# Fitting a nanobody to the helices of a DUF2059 protein

How does a flexible loop grip a helical surface where greasy side chains sit next to lysines and arginines? It has to cover the nonpolar carbon while leaving each charge a partner or access to water. That is the problem posed by this DUF2059 domain-containing protein from Actinomycetes.

Target sequence: MTQTLNAILLDPTRRPAVVTDLQTLVDQEVSDSGGVSGAVIKTGYATVKKVKPGIVTSAVDKMLPDFATALEPFYADYRASAGTDFGAYLSARPAEAANALLGVSDSRANGSSSEAIKKVYAKLRPQGQKNVEEALPRLGRLIDQHAKG

Starting nanobody: EVQLVESGGGLVQAGGSLRLFCAASGFDFDISVMAWLRQAPGKRREWVADIDIDGNTNYADSVKDRFTISRDNAKNTVSLQMNSLKPEDTAIYFCARLPPEVDEDFVLVFAIYIYWGQGTQVTVSS

Modelled complex:
Amino acid sequence: MTQTLNAILLDPTRRPAVVTDLQTLVDQEVSDSGGVSGAVIKTGYATVKKVKPGIVTSAVDKMLPDFATALEPFYADYRASAGTDFGAYLSARPAEAANALLGVSDSRANGSSSEAIKKVYAKLRPQGQKNVEEALPRLGRLIDQHAKG
Amino acid sequence: EVQLVESGGGLVQAGGSLRLFCAASGFDFDISVMAWLRQAPGKRREWVADIDIDGNTNYADSVKDRFTISRDNAKNTVSLQMNSLKPEDTAIYFCARLPPEVDEDFVLVFAIYIYWGQGTQVTVSS
């Protein structure tokens, strides 16, 4: 049975579990971050979680339709291939996949009338892309697991 | 290197006043939202006040009308004027750099912009 990512991830009975798993994925990627970049990432996420409880979960839930749309071409090509690991598929083209996933925030920043938002976003965008690239193995596995159910 | 250095804390009698200062360096101050947070003994860190790049201010209900946040972009400083101090205002006060927006659309990218200083102790005695 050939299903789209929208059908798999946005199904009302699956969506709460998908959102919970994505929140767990973000927590795991932050926990595994190392070096100077990892210290900054950990500090920022810890602060956000304490000051605005639930915002990470709310963010992944809000963005899930856009994530599914962004990854649909990748998933379609993956399903047409002999591959069995979507995480490996995405990680073979990390910049392409990460840039697709950041598209919504790119559009919001580019469309903003705030010079401050544009400047801060441009400063952080390279680290954001690197963070998404590092998450691709877990993200692909998460998607494969939900597709089997 | 990003630095936020707080000063001006100390011991003061209830009803008194203090003015806190925060010297910022190592980043583009003009595009940052600046804030004061505080942490009382045994309590979670709480937001006190913030000031955006246009000078618009917001305050926690517990300090509204008693505290005034201000910024000086020429000197890269933020200050907090604290009047009518109460014993419950006793805390370590932290200066913070915040991204221009923290909402669902940007939080996953902007969270790494958040930075706090080391803090300055304010003690209000009865």

Every structure and change in binding here is computed, not measured. Numbering runs sequentially along each chain, without an antibody scheme. Each variant is built on, and compared with, the best design so far, called the template. Mutations lie in the binder's CDR3 loop unless noted.

## L108F and F110Y

Problem: Binder L108 grazes target V56, V60 and M63, while binder F110 rests against target V120, Y121 and L124. Together, L108F and F110Y would impair recognition. True?

Solution: True, predicted recognition is impaired. The variant cannot be placed reliably on the target, and this pair alone cannot show which mutation is responsible.

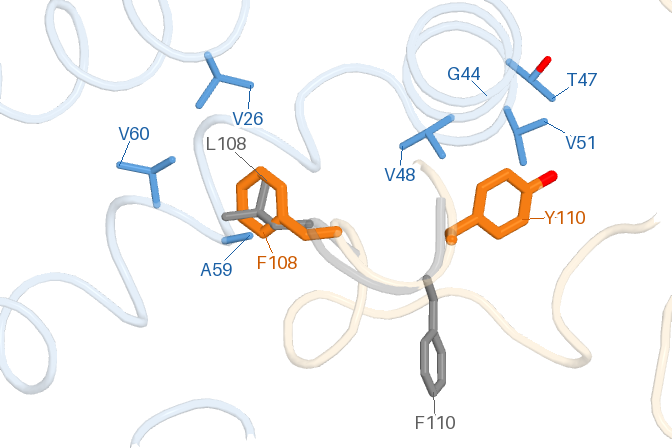
L108F and F110Y, with old side chains gray, new ones orange and target residues, including V26, V48 and V60, blue. Here and below, any dashes link polar atoms that lie close in one sampled model; the text goes by what most predictions agree on, which may be fewer bonds.

## F110L

Problem: F110L removes the ring that meets target V120, Y121 and L124. How does this variant bind compared with the template?

Solution: It is predicted to bind more weakly. Leucine keeps V120 and Y121 but loses L124, so it is probably too small to cover this patch.

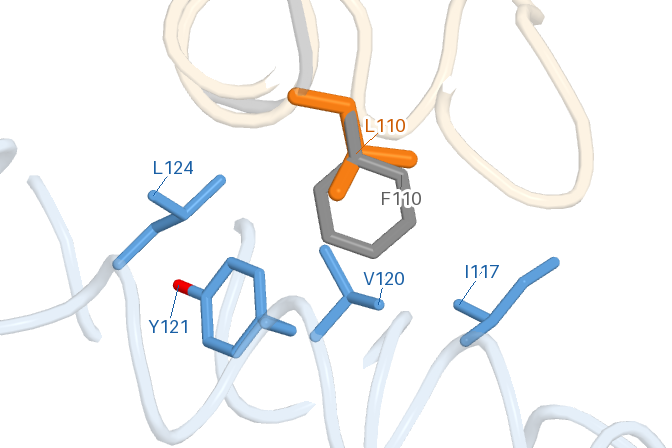
F110L beside target I117, V120, Y121 and L124.

## P100S and I112L

Problem: Binder P100 sits against target A116, I117 and V120, and binder I112 against target I41, L124 and Q127. Is the P100S and I112L variant a tighter or a looser binder?

Solution: Much looser, by prediction, with no dependable bound structure. Replacing rigid, nonpolar proline with serine may cost both loop shape and packing, but I112L could also contribute.

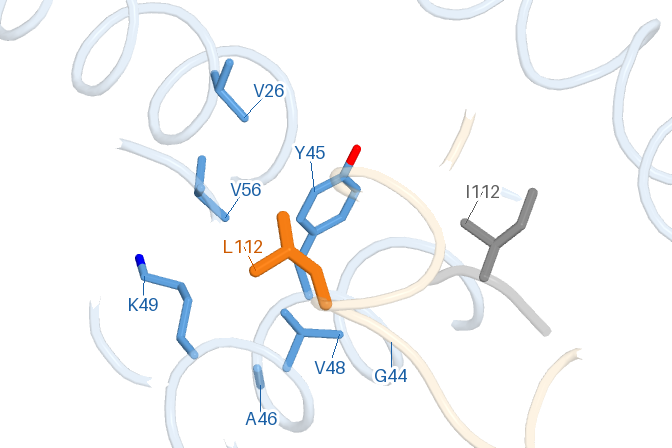
I112L, with the variant laid onto the template's pose, near target G44, Y45 and V48.

## Y113V

Problem: Binder Y113 lies across target V120 and L124. Say we introduce Y113V. Gain, loss, or no real change in binding?

Solution: A large predicted loss. The new contacts are uncertain, but valine lacks both tyrosine's ring and its hydroxyl, and either might matter.

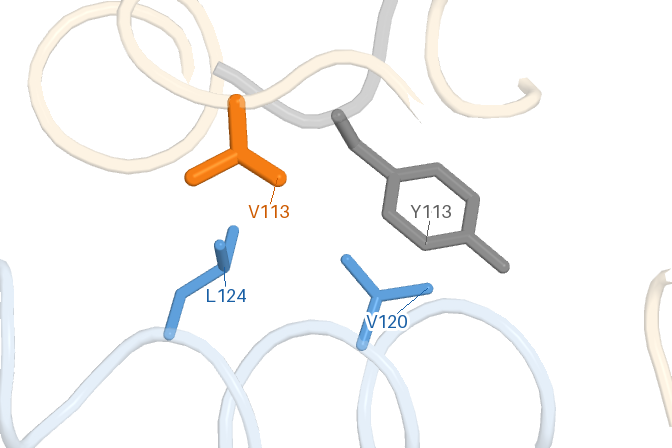
Y113V beside target V120 and L124.

## V109P

Problem: Binder V109 touches target Y121. V109P would impair recognition. True?

Solution: True, recognition is expected to suffer, and no clear binding arrangement emerges. Proline removes a backbone NH and restricts rotation, which may distort this stretch of the loop.

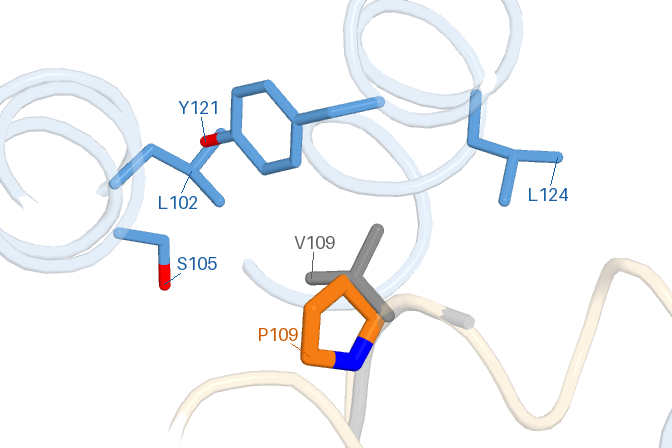
V109P near target L102, S105, Y121 and L124.

## V102L

Problem: Binder V102 makes a backbone hydrogen bond to target K52, a loop residue. How does the V102L variant compare with the template?

Solution: It binds more tightly in the model and becomes the template. Packing against K52 replaces the hydrogen bond, suggesting that the longer side chain reaches useful nonpolar surface.

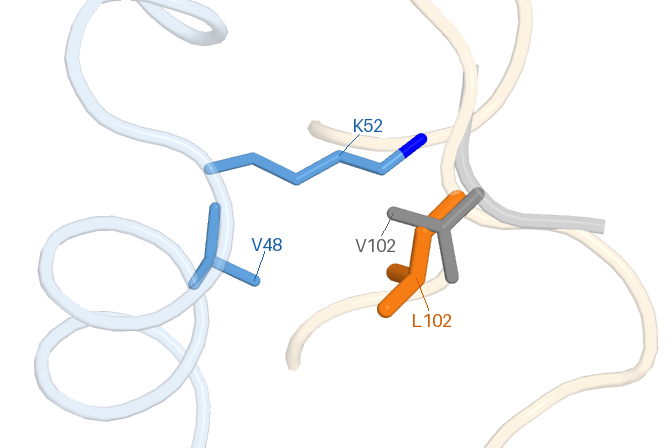
V102L beside target V48 and K52.

## D105S and Y113L

Problem: Binder D105 forms salt bridges with target K62 and R108, while binder Y113 covers target V120 and L124. Do D105S and Y113L together make a tighter or a looser binder?

Solution: A far looser one is predicted, with no trustworthy placement. Losing the negative charge, the tyrosine or both could explain it.

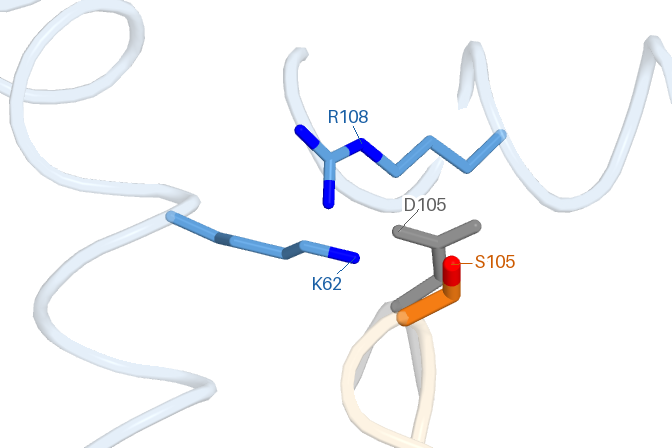
D105S beside target K62 and R108.

## L108F

Problem: Binder L108 only brushes target V56, A59, V60 and M63. Say we make L108F alone. Gain, loss, or no real change?

Solution: No real change in computed binding, so leucine stays. The ring settles against all four residues and target V26. Elsewhere, binder L102, D103 and E104 gain contacts with target V48, R108 and S58, respectively, yet none of this brings a benefit. The tolerance points to F110Y as the likelier culprit in the earlier pair, although the template has since changed.

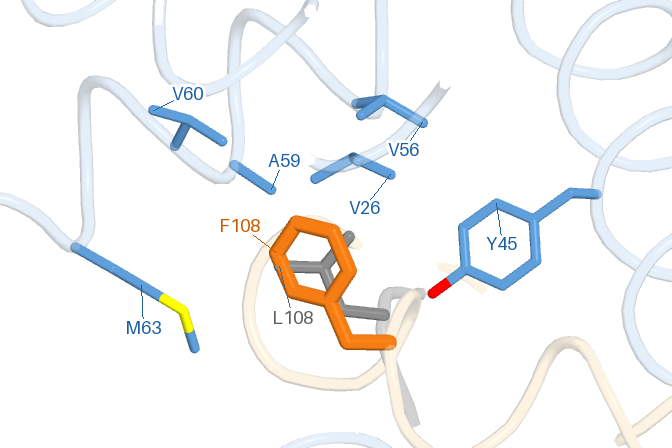
L108F among target V26, V56, A59, V60 and M63.

## I31L

Problem: Binder I31, in CDR1, contacts target A116, K119 and V120. I31L would impair recognition. True?

Solution: Not true; predicted recognition improves, and I31L joins the template. Leucine touches the same residues, so the contacts do not explain the gain. Its different branching may simply fit more comfortably.

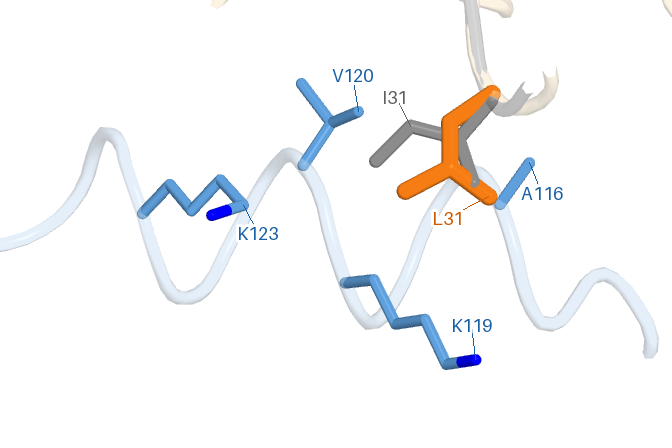
I31L beside target A116, K119, V120 and K123.

## F106W

Problem: Binder F106 leans on target R108, A109 and I117. How does the F106W variant bind compared with the template?

Solution: About equally well, by prediction, so phenylalanine stays. Tryptophan adds target Y121 while binder E104 loses its contact with target A59, and the two effects may cancel.

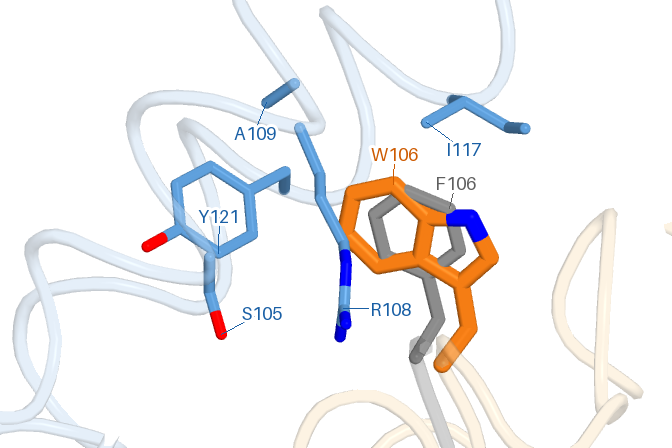
F106W beside target R108, A109, I117 and Y121.

## P100W and V109F

Problem: Binder P100 meets target A116, I117 and V120, and binder V109 meets target Y121. With P100W and V109F, is binding tighter or looser?

Solution: Far looser in the model, which finds no convincing complex. The larger rings may crowd the interface, or the loop may need its proline. The two mutations cannot be judged separately.

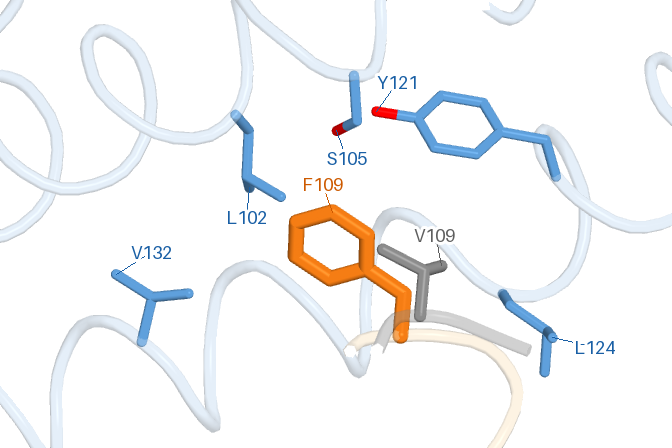
V109F near target L102, S105, Y121 and L124.

## Y113F

Problem: Say Y113F removes just the hydroxyl from the tyrosine lying on target V120 and L124. Gain, loss, or no real change?

Solution: A large loss in predicted binding, although the ring still touches both residues. Binder L102 shifts its packing from target K52 to V48 and gains a backbone hydrogen bond to K52, while binder L108 loses target A59. These shifts hardly explain so large an effect. Perhaps the hydroxyl supports the loop's shape, which would also fit the valine and leucine results.

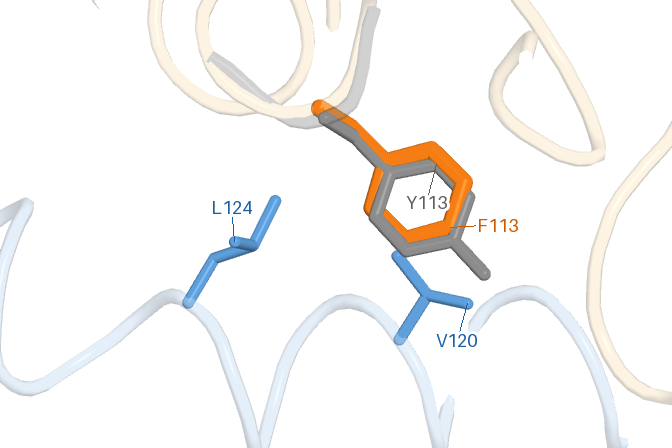
Y113F beside target V120 and L124.

## A111L and I112P

Problem: Binder A111 skims target G44, Y45 and V48, and binder I112 contacts target I41, L124 and Q127. A111L with I112P would impair recognition. True?

Solution: Not true; recognition is predicted to improve, and both mutations enter the template. L111 nestles against target I41, Y45 and V48, while P112 keeps only I41. Binder L102 moves from target K52 to V48, and binder L108 loses target A59. Leucine may fill spare room while proline steadies the loop, but neither can be credited alone.

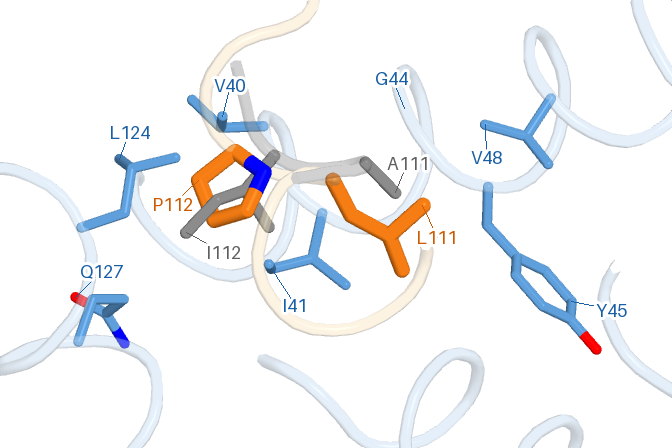
A111L and I112P among target I41, Y45, V48, L124 and Q127.

## P112F

Problem: Binder P112 touches target I41. How does the P112F variant compare with the template?

Solution: It is expected to bind more weakly, so proline stays. Phenylalanine keeps I41 and adds target N131, binder F110 reaches target I117, and binder L102 regains its backbone hydrogen bond to target K52. The added contacts do not explain the loss, which may reflect a cost in loop shape.

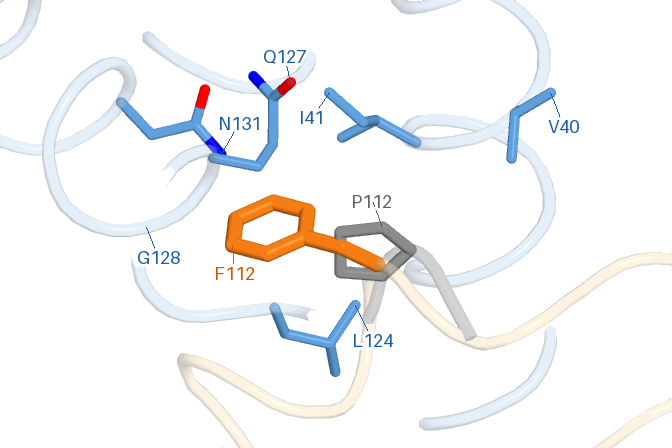
P112F beside target I41, L124, Q127 and N131.

## F106L

Problem: Binder F106 now contacts target R108, A109, I117 and Y121. Is the F106L variant tighter or looser?

Solution: Neither; predicted affinity roughly matches the template, which is kept. Leucine retains all but A109, and the salt bridge to target R108 passes from binder D105 to D103. Together with F106W, this suggests that the position accepts hydrophobic side chains of varied size.

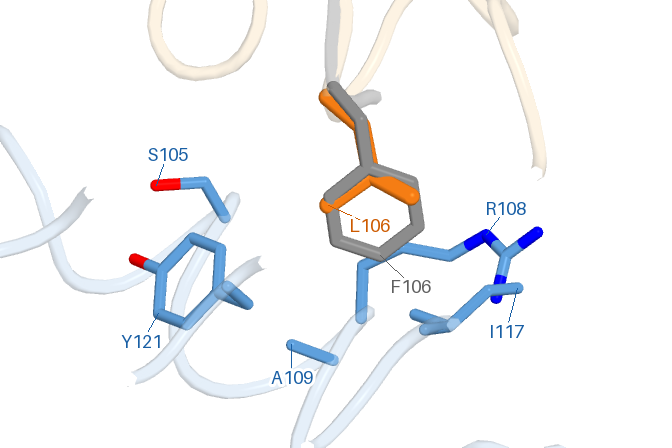
F106L beside target R108, A109, I117 and Y121.

## The design with I31L, V102L, A111L and I112P

The best design overall carries these four mutations and is predicted to bind far better than the start.

Final sequence: EVQLVESGGGLVQAGGSLRLFCAASGFDFDLSVMAWLRQAPGKRREWVADIDIDGNTNYADSVKDRFTISRDNAKNTVSLQMNSLKPEDTAIYFCARLPPELDEDFVLVFLPYIYWGQGTQVTVSS

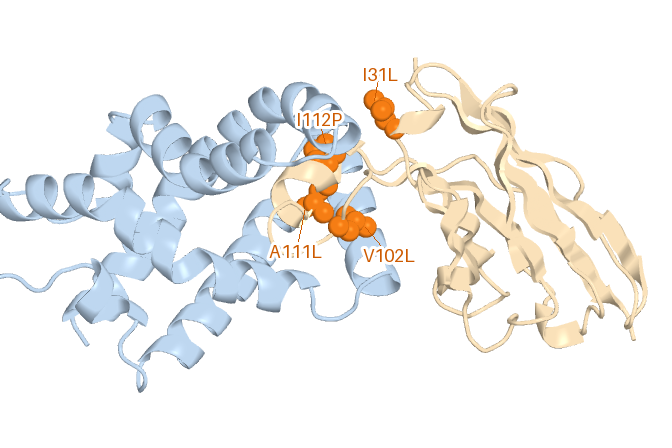
The final complex, with the target pale blue, the binder pale orange and side chains that differ from the start as orange spheres.

## What this target wants from a binder

The predictions favor a largely hydrophobic CDR3 spanning two helical surfaces. Binder P100, F106, V109, F110 and Y113, helped by L31, cover the target stretch from A116 to L124. Binder L102, V107, L111, P112, I114 and framework W116 cover the stretch from I41 to V48. Acidic residues meet the positive charges: binder D105 pairs with target K62 and R108, and binder D28 with target K123.

On the binder, the preferred choices are leucine at 31 and 102, phenylalanine at 110, tyrosine with its hydroxyl at 113, and leucine and proline together at 111 and 112. Positions 106 and 108 tolerate the hydrophobic swaps tried, without benefit.

The predictions argue against replacing Y113, shrinking F110, or placing proline at 109 or phenylalanine at 112. Keeping P100 and D105 looks prudent, though each is changed only alongside another mutation. Extra contacts from a bigger ring are no guarantee of tighter predicted binding.